# A nanobody against an Algoriphagus methyltransferase domain-containing protein

The target is a methyltransferase domain-containing protein from Algoriphagus, possibly just one domain of it.

Target sequence: MKDPRYHWEEVYQTKDSTKVGWFQSKPEKSLSCIHKIDLPKDVRIIDVGGGDSLLVDHLLDEGYKGLHVLDISNGALKNAQNRLASKSSQVFWHAQDILQGLDPSLKFDLWHDRAAFHFFTEEKDQIRYREIVSASLNKGGFFIIGTFSPKGPNTCSGLPICQYSIAALSHFFSKSFRLFEGFNYDHITPSGSIQNYSMAILRRR

Starting nanobody, numbered sequentially along the chain: QVQLVESGGGLVQPGRSLRLSCAASGYSSSLQTMAWYRQAPGKQRELVASIYFDDKTNYADSVKGRFTISRDNGKNTVYLQMNSLKPEDTAVYYCNVQAINYWGQGTQVTVSS

The two are predicted to dock like this:
């Protein structure tokens, strides 16, 4: 596989962040899932493949204190840091490929992934991701995952993706996770296109 | 393992210089807000200098013009260059990662004739 860092660095260097297909001015579905879980404000939360998403901004405004953002693109993280200004000091930033794994001393109570996992189209990478999220979440912790559904697109940002139904997500992660809740929804891109997502809340056994 | 290790402290005469190092491991320190604090005997720990993700810096009034915080991203290390040292700079100096409130073990700086 080509180094995906090159692709994403180019995207974040050359495109208006408010016009990319995954842009959300307020990540309503992700926030709704997080509110349903109703975790204490000092739990450790990681947004994997968060890019320059506004999710971290909303979570900071709600008083969450244990926030981590991970993305392979340093440029995406710098965009988010610039936007947050002094508040960026309250977030722990990871510029890395998630497949390299996280420090074992870092355990999370909430793992959020919207449209990052589905870029792993090879089984070995999917299995590696599963190992990492299983090892990085505390027992009883929550894993929120959103991918394109079987009714959604089969590419994103010009790259192939794997589509998942809620049942497929639940099955793939079932060794360490049980399904807590799942739903489909339509995301409307800035250009007006419709992208159907599967969103699942899984709980670490 | 996420770690911070301070080094470079020692005994020096007034007017001399020291350079403290804070080696980070387990994460990239260049993305984080890093800080140096110090604690003199019988005193509260106080902020000395901070360096932000964009390399902007902040200094306590008592050290402005004498101390410089910097980092070397290739070595994942943050530095405190301390020039024109005074006896009142005597303290244990601590490195800090602000987002996770994580501290090193500290390094002693003693300024005495």

Every structure and binding change described here is a computer model's prediction, and none has been observed experimentally.

## The three CDR loops

What happens when CDR3 takes p.Gln98Pro, p.Ala99Ser, p.Ile100Gly and p.Asn101Asp together? Binder Ala99 shares a backbone hydrogen bond with target Ser89 and lies against Gln90, Val91 and Phe92. Binder Ile100 also meets Phe92, while Gln98 grazes target Ser89 and Asn101 has no lasting partner. This step is predicted to weaken binding greatly, and the model cannot place the variant reliably. Proline may distort the loop and glycine removes a nonpolar contact, but no single replacement can be blamed.

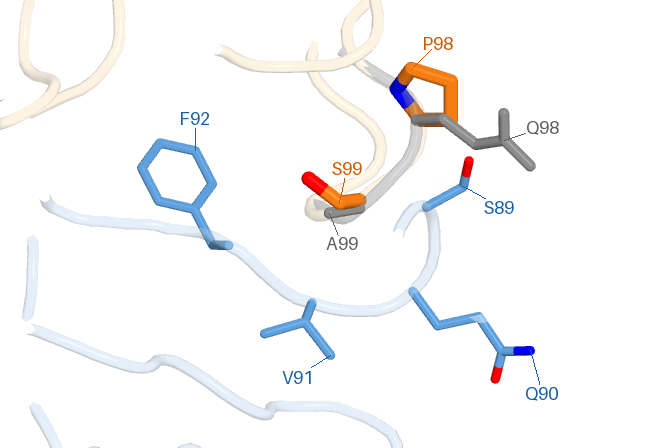
Binder p.Ala99Ser and p.Gln98Pro are overlaid on the earlier pose beside target Ser89, Gln90, Val91 and Phe92, with old side chains gray, new ones orange and target residues blue. These views use one predicted model apiece and draw its polar contacts as dashes; a bond that most other predictions lack is treated as absent in the text.

How does the starting design respond to p.Gly26Lys, p.Leu31Arg, p.Gln32Ser and p.Ile100Phe? Binder Gly26 has no regular contact, and Leu31 touches target Trp93 and Ala95 while its backbone bonds to Gln81. Binder Gln32 bonds to the Trp93 backbone and, like Ile100, rests on target Phe92. The set is predicted to weaken binding sharply, leaving no dependable pose. Arginine may be a poor match for the nonpolar patch, and serine may be too short, though their effects cannot be separated.

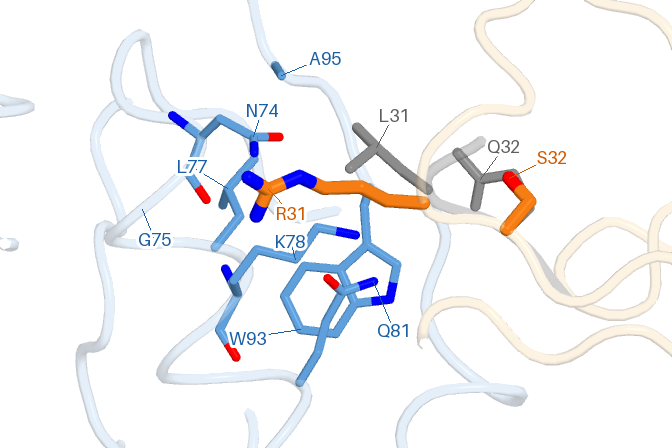
Binder p.Leu31Arg and p.Gln32Ser are overlaid on the earlier pose near target Leu77, Lys78, Gln81, Trp93 and Ala95.

What does p.Phe53Asn do in CDR2? The binder's ring lies against target Gln81, Asn82 and Ser88, and its backbone bonds to Lys78. The replacement is predicted to weaken binding severely, with no trustworthy placement. Although those neighbors are polar, they may need a flat ring to cover them. The starting design remains the current lead.

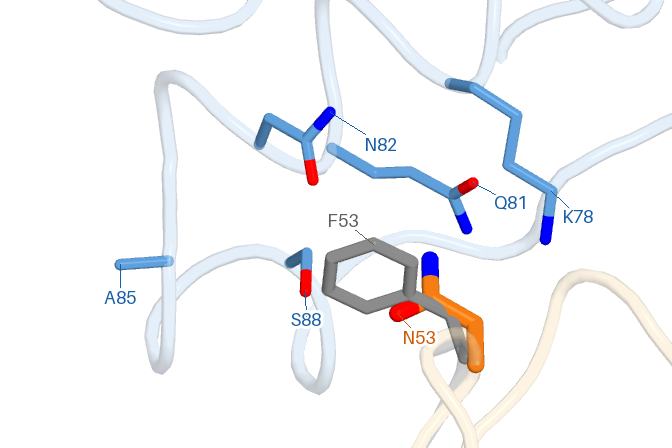
Binder p.Phe53Asn is overlaid on the earlier pose among target Lys78, Gln81, Asn82 and Ser88.

## CDR1 along the target's strands and helix

What comes of removing a hydroxyl with p.Tyr27Phe? Binder Tyr27 leans on Phe92, in a target strand. This step is predicted to strengthen binding and becomes the current lead. Phe27 keeps the contact, and binder Gln32 now also presses against target Trp93. The hydroxyl has no evident hydrogen-bond partner on the target, so a plain ring may settle more easily.

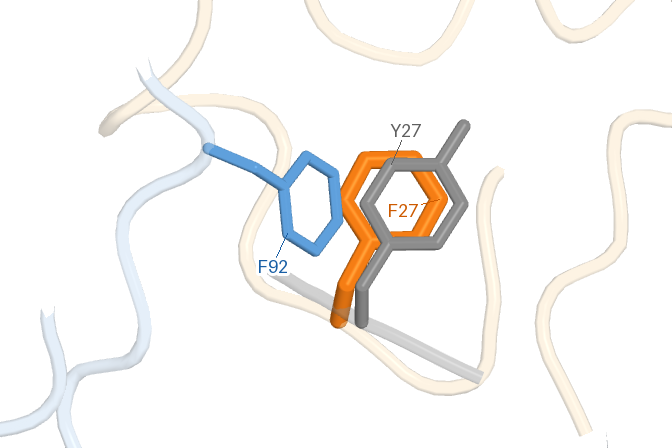
Binder p.Tyr27Phe is shown beside target Phe92.

How does p.Leu31Phe fit? Binder Leu31 covers target Trp93 and Ala95, with its backbone bonded to Gln81. The replacement is predicted to strengthen binding and joins Phe27 in the current lead. Phe31 retains those contacts and reaches Asn74, Leu77 and Lys78 on the target's helix, although binder Gln1 loses a backbone hydrogen bond to target Asp103. The larger ring probably fills the space between helix and strand more fully.

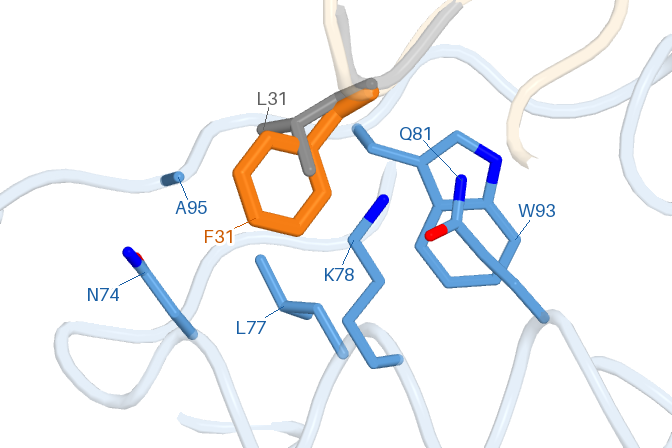
Binder p.Leu31Phe is shown among target Asn74, Leu77, Lys78, Gln81, Trp93 and Ala95.

What follows from p.Ser28Arg? Binder Ser28 only brushes target Ala95. The change is predicted to weaken binding greatly, and no reliable pose emerges. So faint a contact does not explain the result, but arginine may sit awkwardly in this version of the loop.

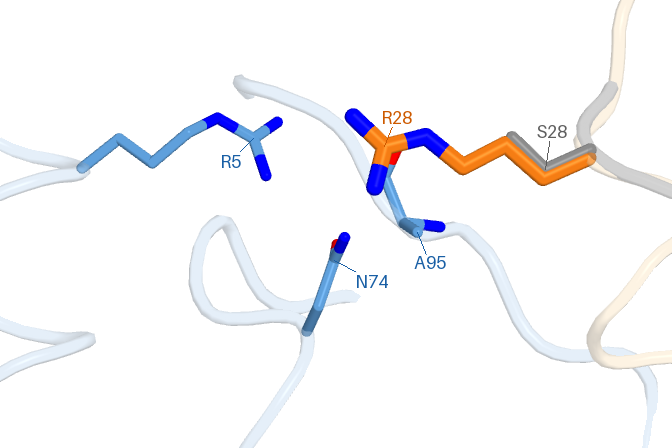
Binder p.Ser28Arg is overlaid on the earlier pose near target Arg5, Asn74 and Ala95.

What about exchanging polar side chains with p.Thr33Asn? In the current lead, binder Thr33 both touches target Ser89 and hydrogen-bonds to it. This step is predicted to weaken binding by a wide margin. Asn33 still touches Ser89 but bonds to target Ser88 instead, and binder Gln32 loses its packing against Trp93. The longer side chain may nudge the loop out of place.

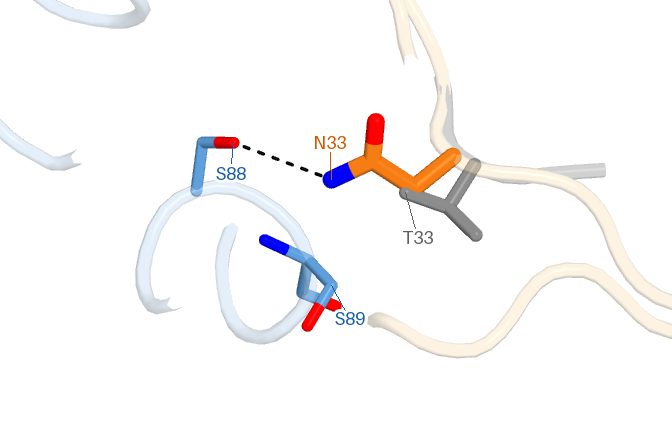
Binder p.Thr33Asn is shown with target Ser88 and Ser89.

How does a branched side chain compare with a ring in p.Phe27Leu? Binder Phe27 rests against target Phe92. Leucine is predicted to weaken binding drastically, and the model finds no convincing placement. Since tyrosine and phenylalanine both hold this contact, aromatic shape seems to matter beyond simple greasiness.

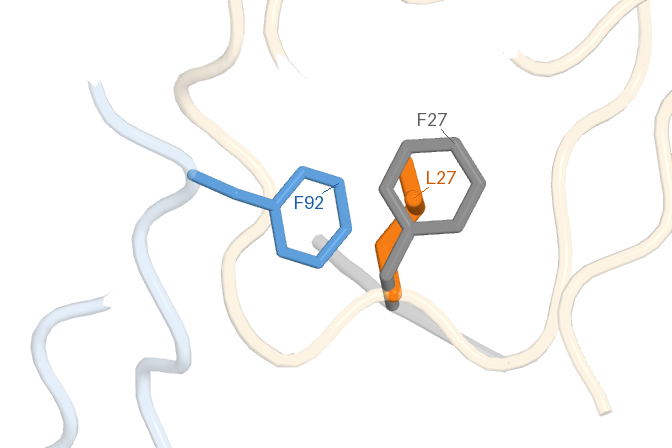
Binder p.Phe27Leu is overlaid on the earlier pose beside target Phe92.

What does the charge of p.Gln32Arg bring? Binder Gln32 lies against target Phe92 and Trp93 and bonds to the Trp93 backbone. The replacement is predicted to weaken binding greatly, leaving the pose uncertain. Aromatic rings can welcome cations, but arginine may be too long to reproduce the amide's bond. The current lead still carries only Phe27 and Phe31 as changes.

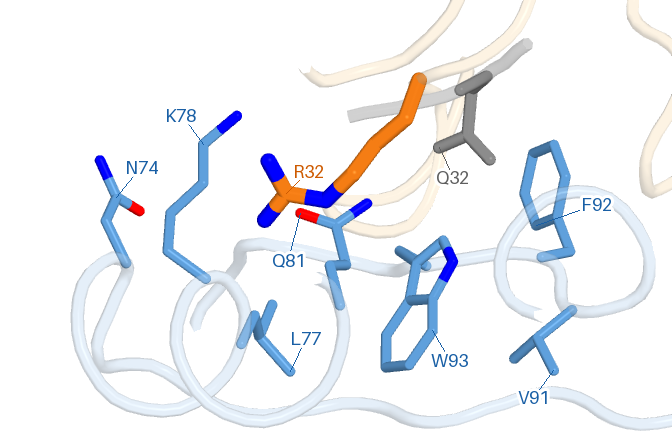
Binder p.Gln32Arg is overlaid on the earlier pose near target Gln81, Val91, Phe92 and Trp93.

## CDR2 and the front of CDR1

What does a larger ring do in p.Phe53Trp? Binder Phe53 covers target Gln81, Asn82 and Ser88. Tryptophan is predicted to weaken binding severely. The nanobody adopts a different pose, with Trp53 against target Lys65, which suggests that the double ring does not fit the original site.

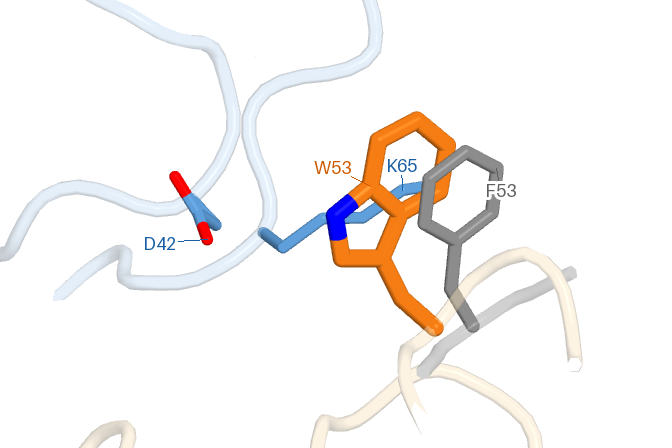
Binder p.Phe53Trp is shown near target Asp42 and Lys65, with the earlier binder overlaid on the variant's pose.

How do p.Gly26Leu, p.Ser28Arg, p.Ser29Val and p.Ser30Gly behave together? Binder Gly26 and Ser29 have no lasting partners, while Ser28 and Ser30 skim target Ala95 and Lys78, respectively. The combination is predicted to strengthen binding, and all four replacements enter the current lead.

Binder Leu26 now meets target Asp103, and the Gly30 backbone bonds to target Lys78. Binder Arg28 only grazes Ala95, and Val29 stays free of regular contact. Glycine's flexibility may let the loop approach the helix, but no one replacement can take the credit. The arginine that is so costly alone is tolerated here, so its effect apparently depends on the surrounding loop.

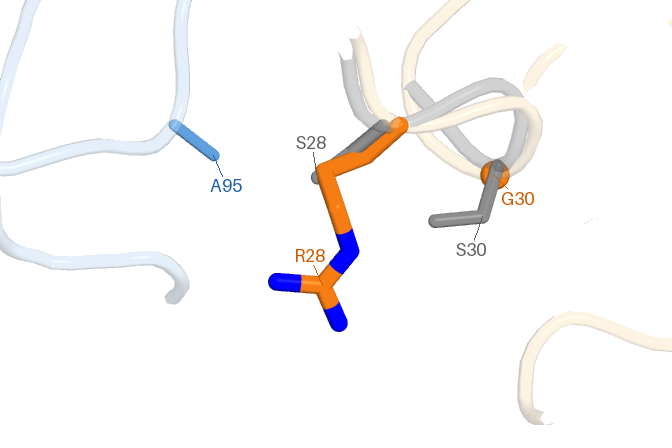
Binder p.Ser30Gly and p.Ser28Arg are shown with target Ala95.

## Around target Phe92 and Gln81

What results from p.Val97Ala in CDR3? Binder Val97 is among the side chains surrounding target Phe92. Trimming it is predicted to weaken binding greatly, with no credible pose. Losing two methyl groups probably leaves a gap beside the target's ring.

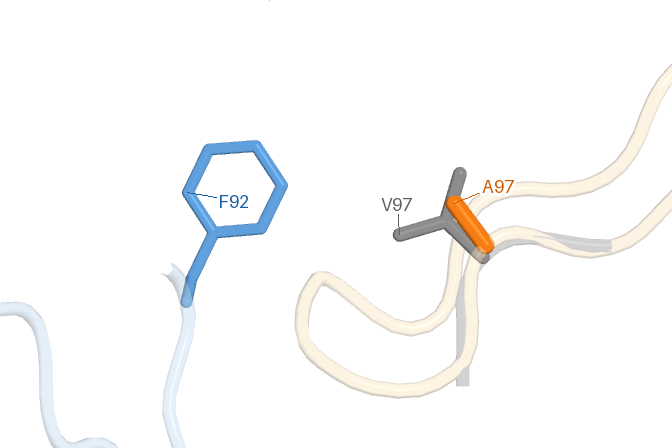
Binder p.Val97Ala is overlaid on the earlier pose beside target Phe92.

How does a polar ring fare in p.Phe53His? Binder Phe53 lies against target Gln81, Asn82 and Ser88, its backbone bonded to Lys78. Histidine is predicted to leave binding about the same, so the current lead keeps phenylalanine. His53 preserves the Lys78 bond and the Gln81 contact, and it hydrogen-bonds to Asn82 and Ser88. Those bonds may offset reduced packing. Taken with asparagine and tryptophan, this points to a site that prefers a single ring.

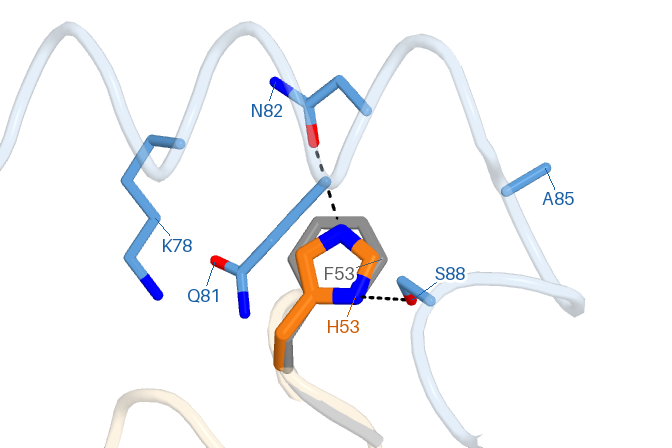
Binder p.Phe53His is shown among target Lys78, Gln81, Asn82 and Ser88.

What happens with p.Gln32Lys? Binder Gln32 still touches target Phe92 and Trp93 and bonds to the latter's backbone. Lysine is predicted to weaken binding sharply, and the variant cannot be placed with confidence. As with arginine, a long, charged side chain seems a poor substitute for the neutral amide.

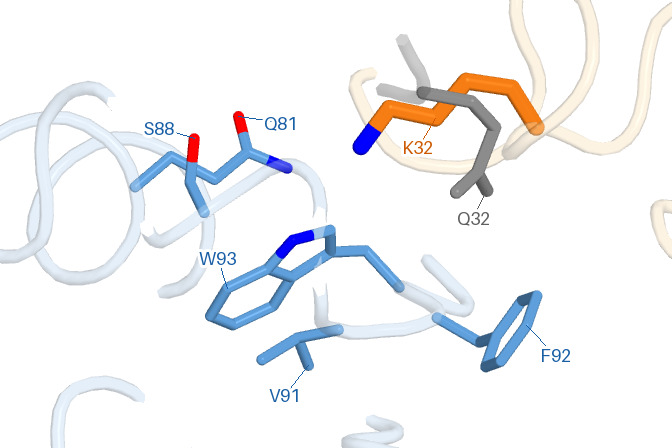
Binder p.Gln32Lys is overlaid on the earlier pose near target Gln81, Ser88, Val91, Phe92 and Trp93.

What difference does one carbon make in p.Ile100Val? Binder Ile100 sits against target Phe92. This step is predicted to weaken binding and is not carried forward. Val100 still touches Phe92, now joined by binder Tyr102, but binder Phe53 loses its backbone bond to target Lys78. The shorter side chain may let the nanobody shift enough to disturb that distant contact.

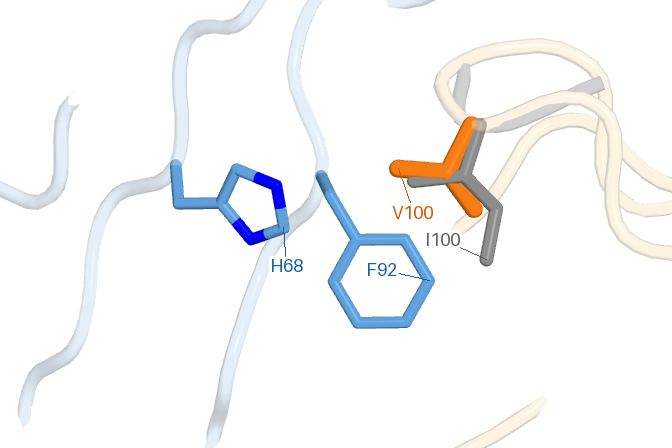
Binder p.Ile100Val is shown with target His68 and Phe92.

## The whole interface

The best design carries p.Gly26Leu, p.Tyr27Phe, p.Ser28Arg, p.Ser29Val, p.Ser30Gly and p.Leu31Phe, all in CDR1. It is predicted to bind far more strongly than the starting nanobody, and its interface is modelled with confidence.

Final sequence: QVQLVESGGGLVQPGRSLRLSCAASLFRVGFQTMAWYRQAPGKQRELVASIYFDDKTNYADSVKGRFTISRDNGKNTVYLQMNSLKPEDTAVYYCNVQAINYWGQGTQVTVSS

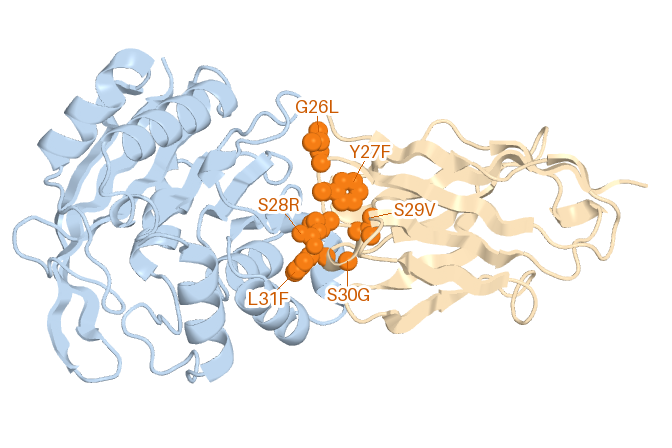
The final complex has the target in pale blue and the binder in pale orange, with side chains that differ from the start as orange spheres.

So what does this target want? The predictions favor close packing around its Phe92, with phenylalanine at binder position 27, valine at 97 and isoleucine at 100, alongside Ala99. They favor phenylalanine at 31 to reach the target's helix, glutamine at 32 to bond to its Trp93 backbone, and threonine at 33 for its Ser89. Binder position 53 suits a single ring, either phenylalanine or histidine. Binder Leu26, Arg28, Val29 and Gly30 are supported only as a group.

The predictions argue against smaller side chains around target Phe92, positive charge at binder position 32, asparagine at 33 or 53, tryptophan at 53, and arginine at 28 without the accompanying loop changes.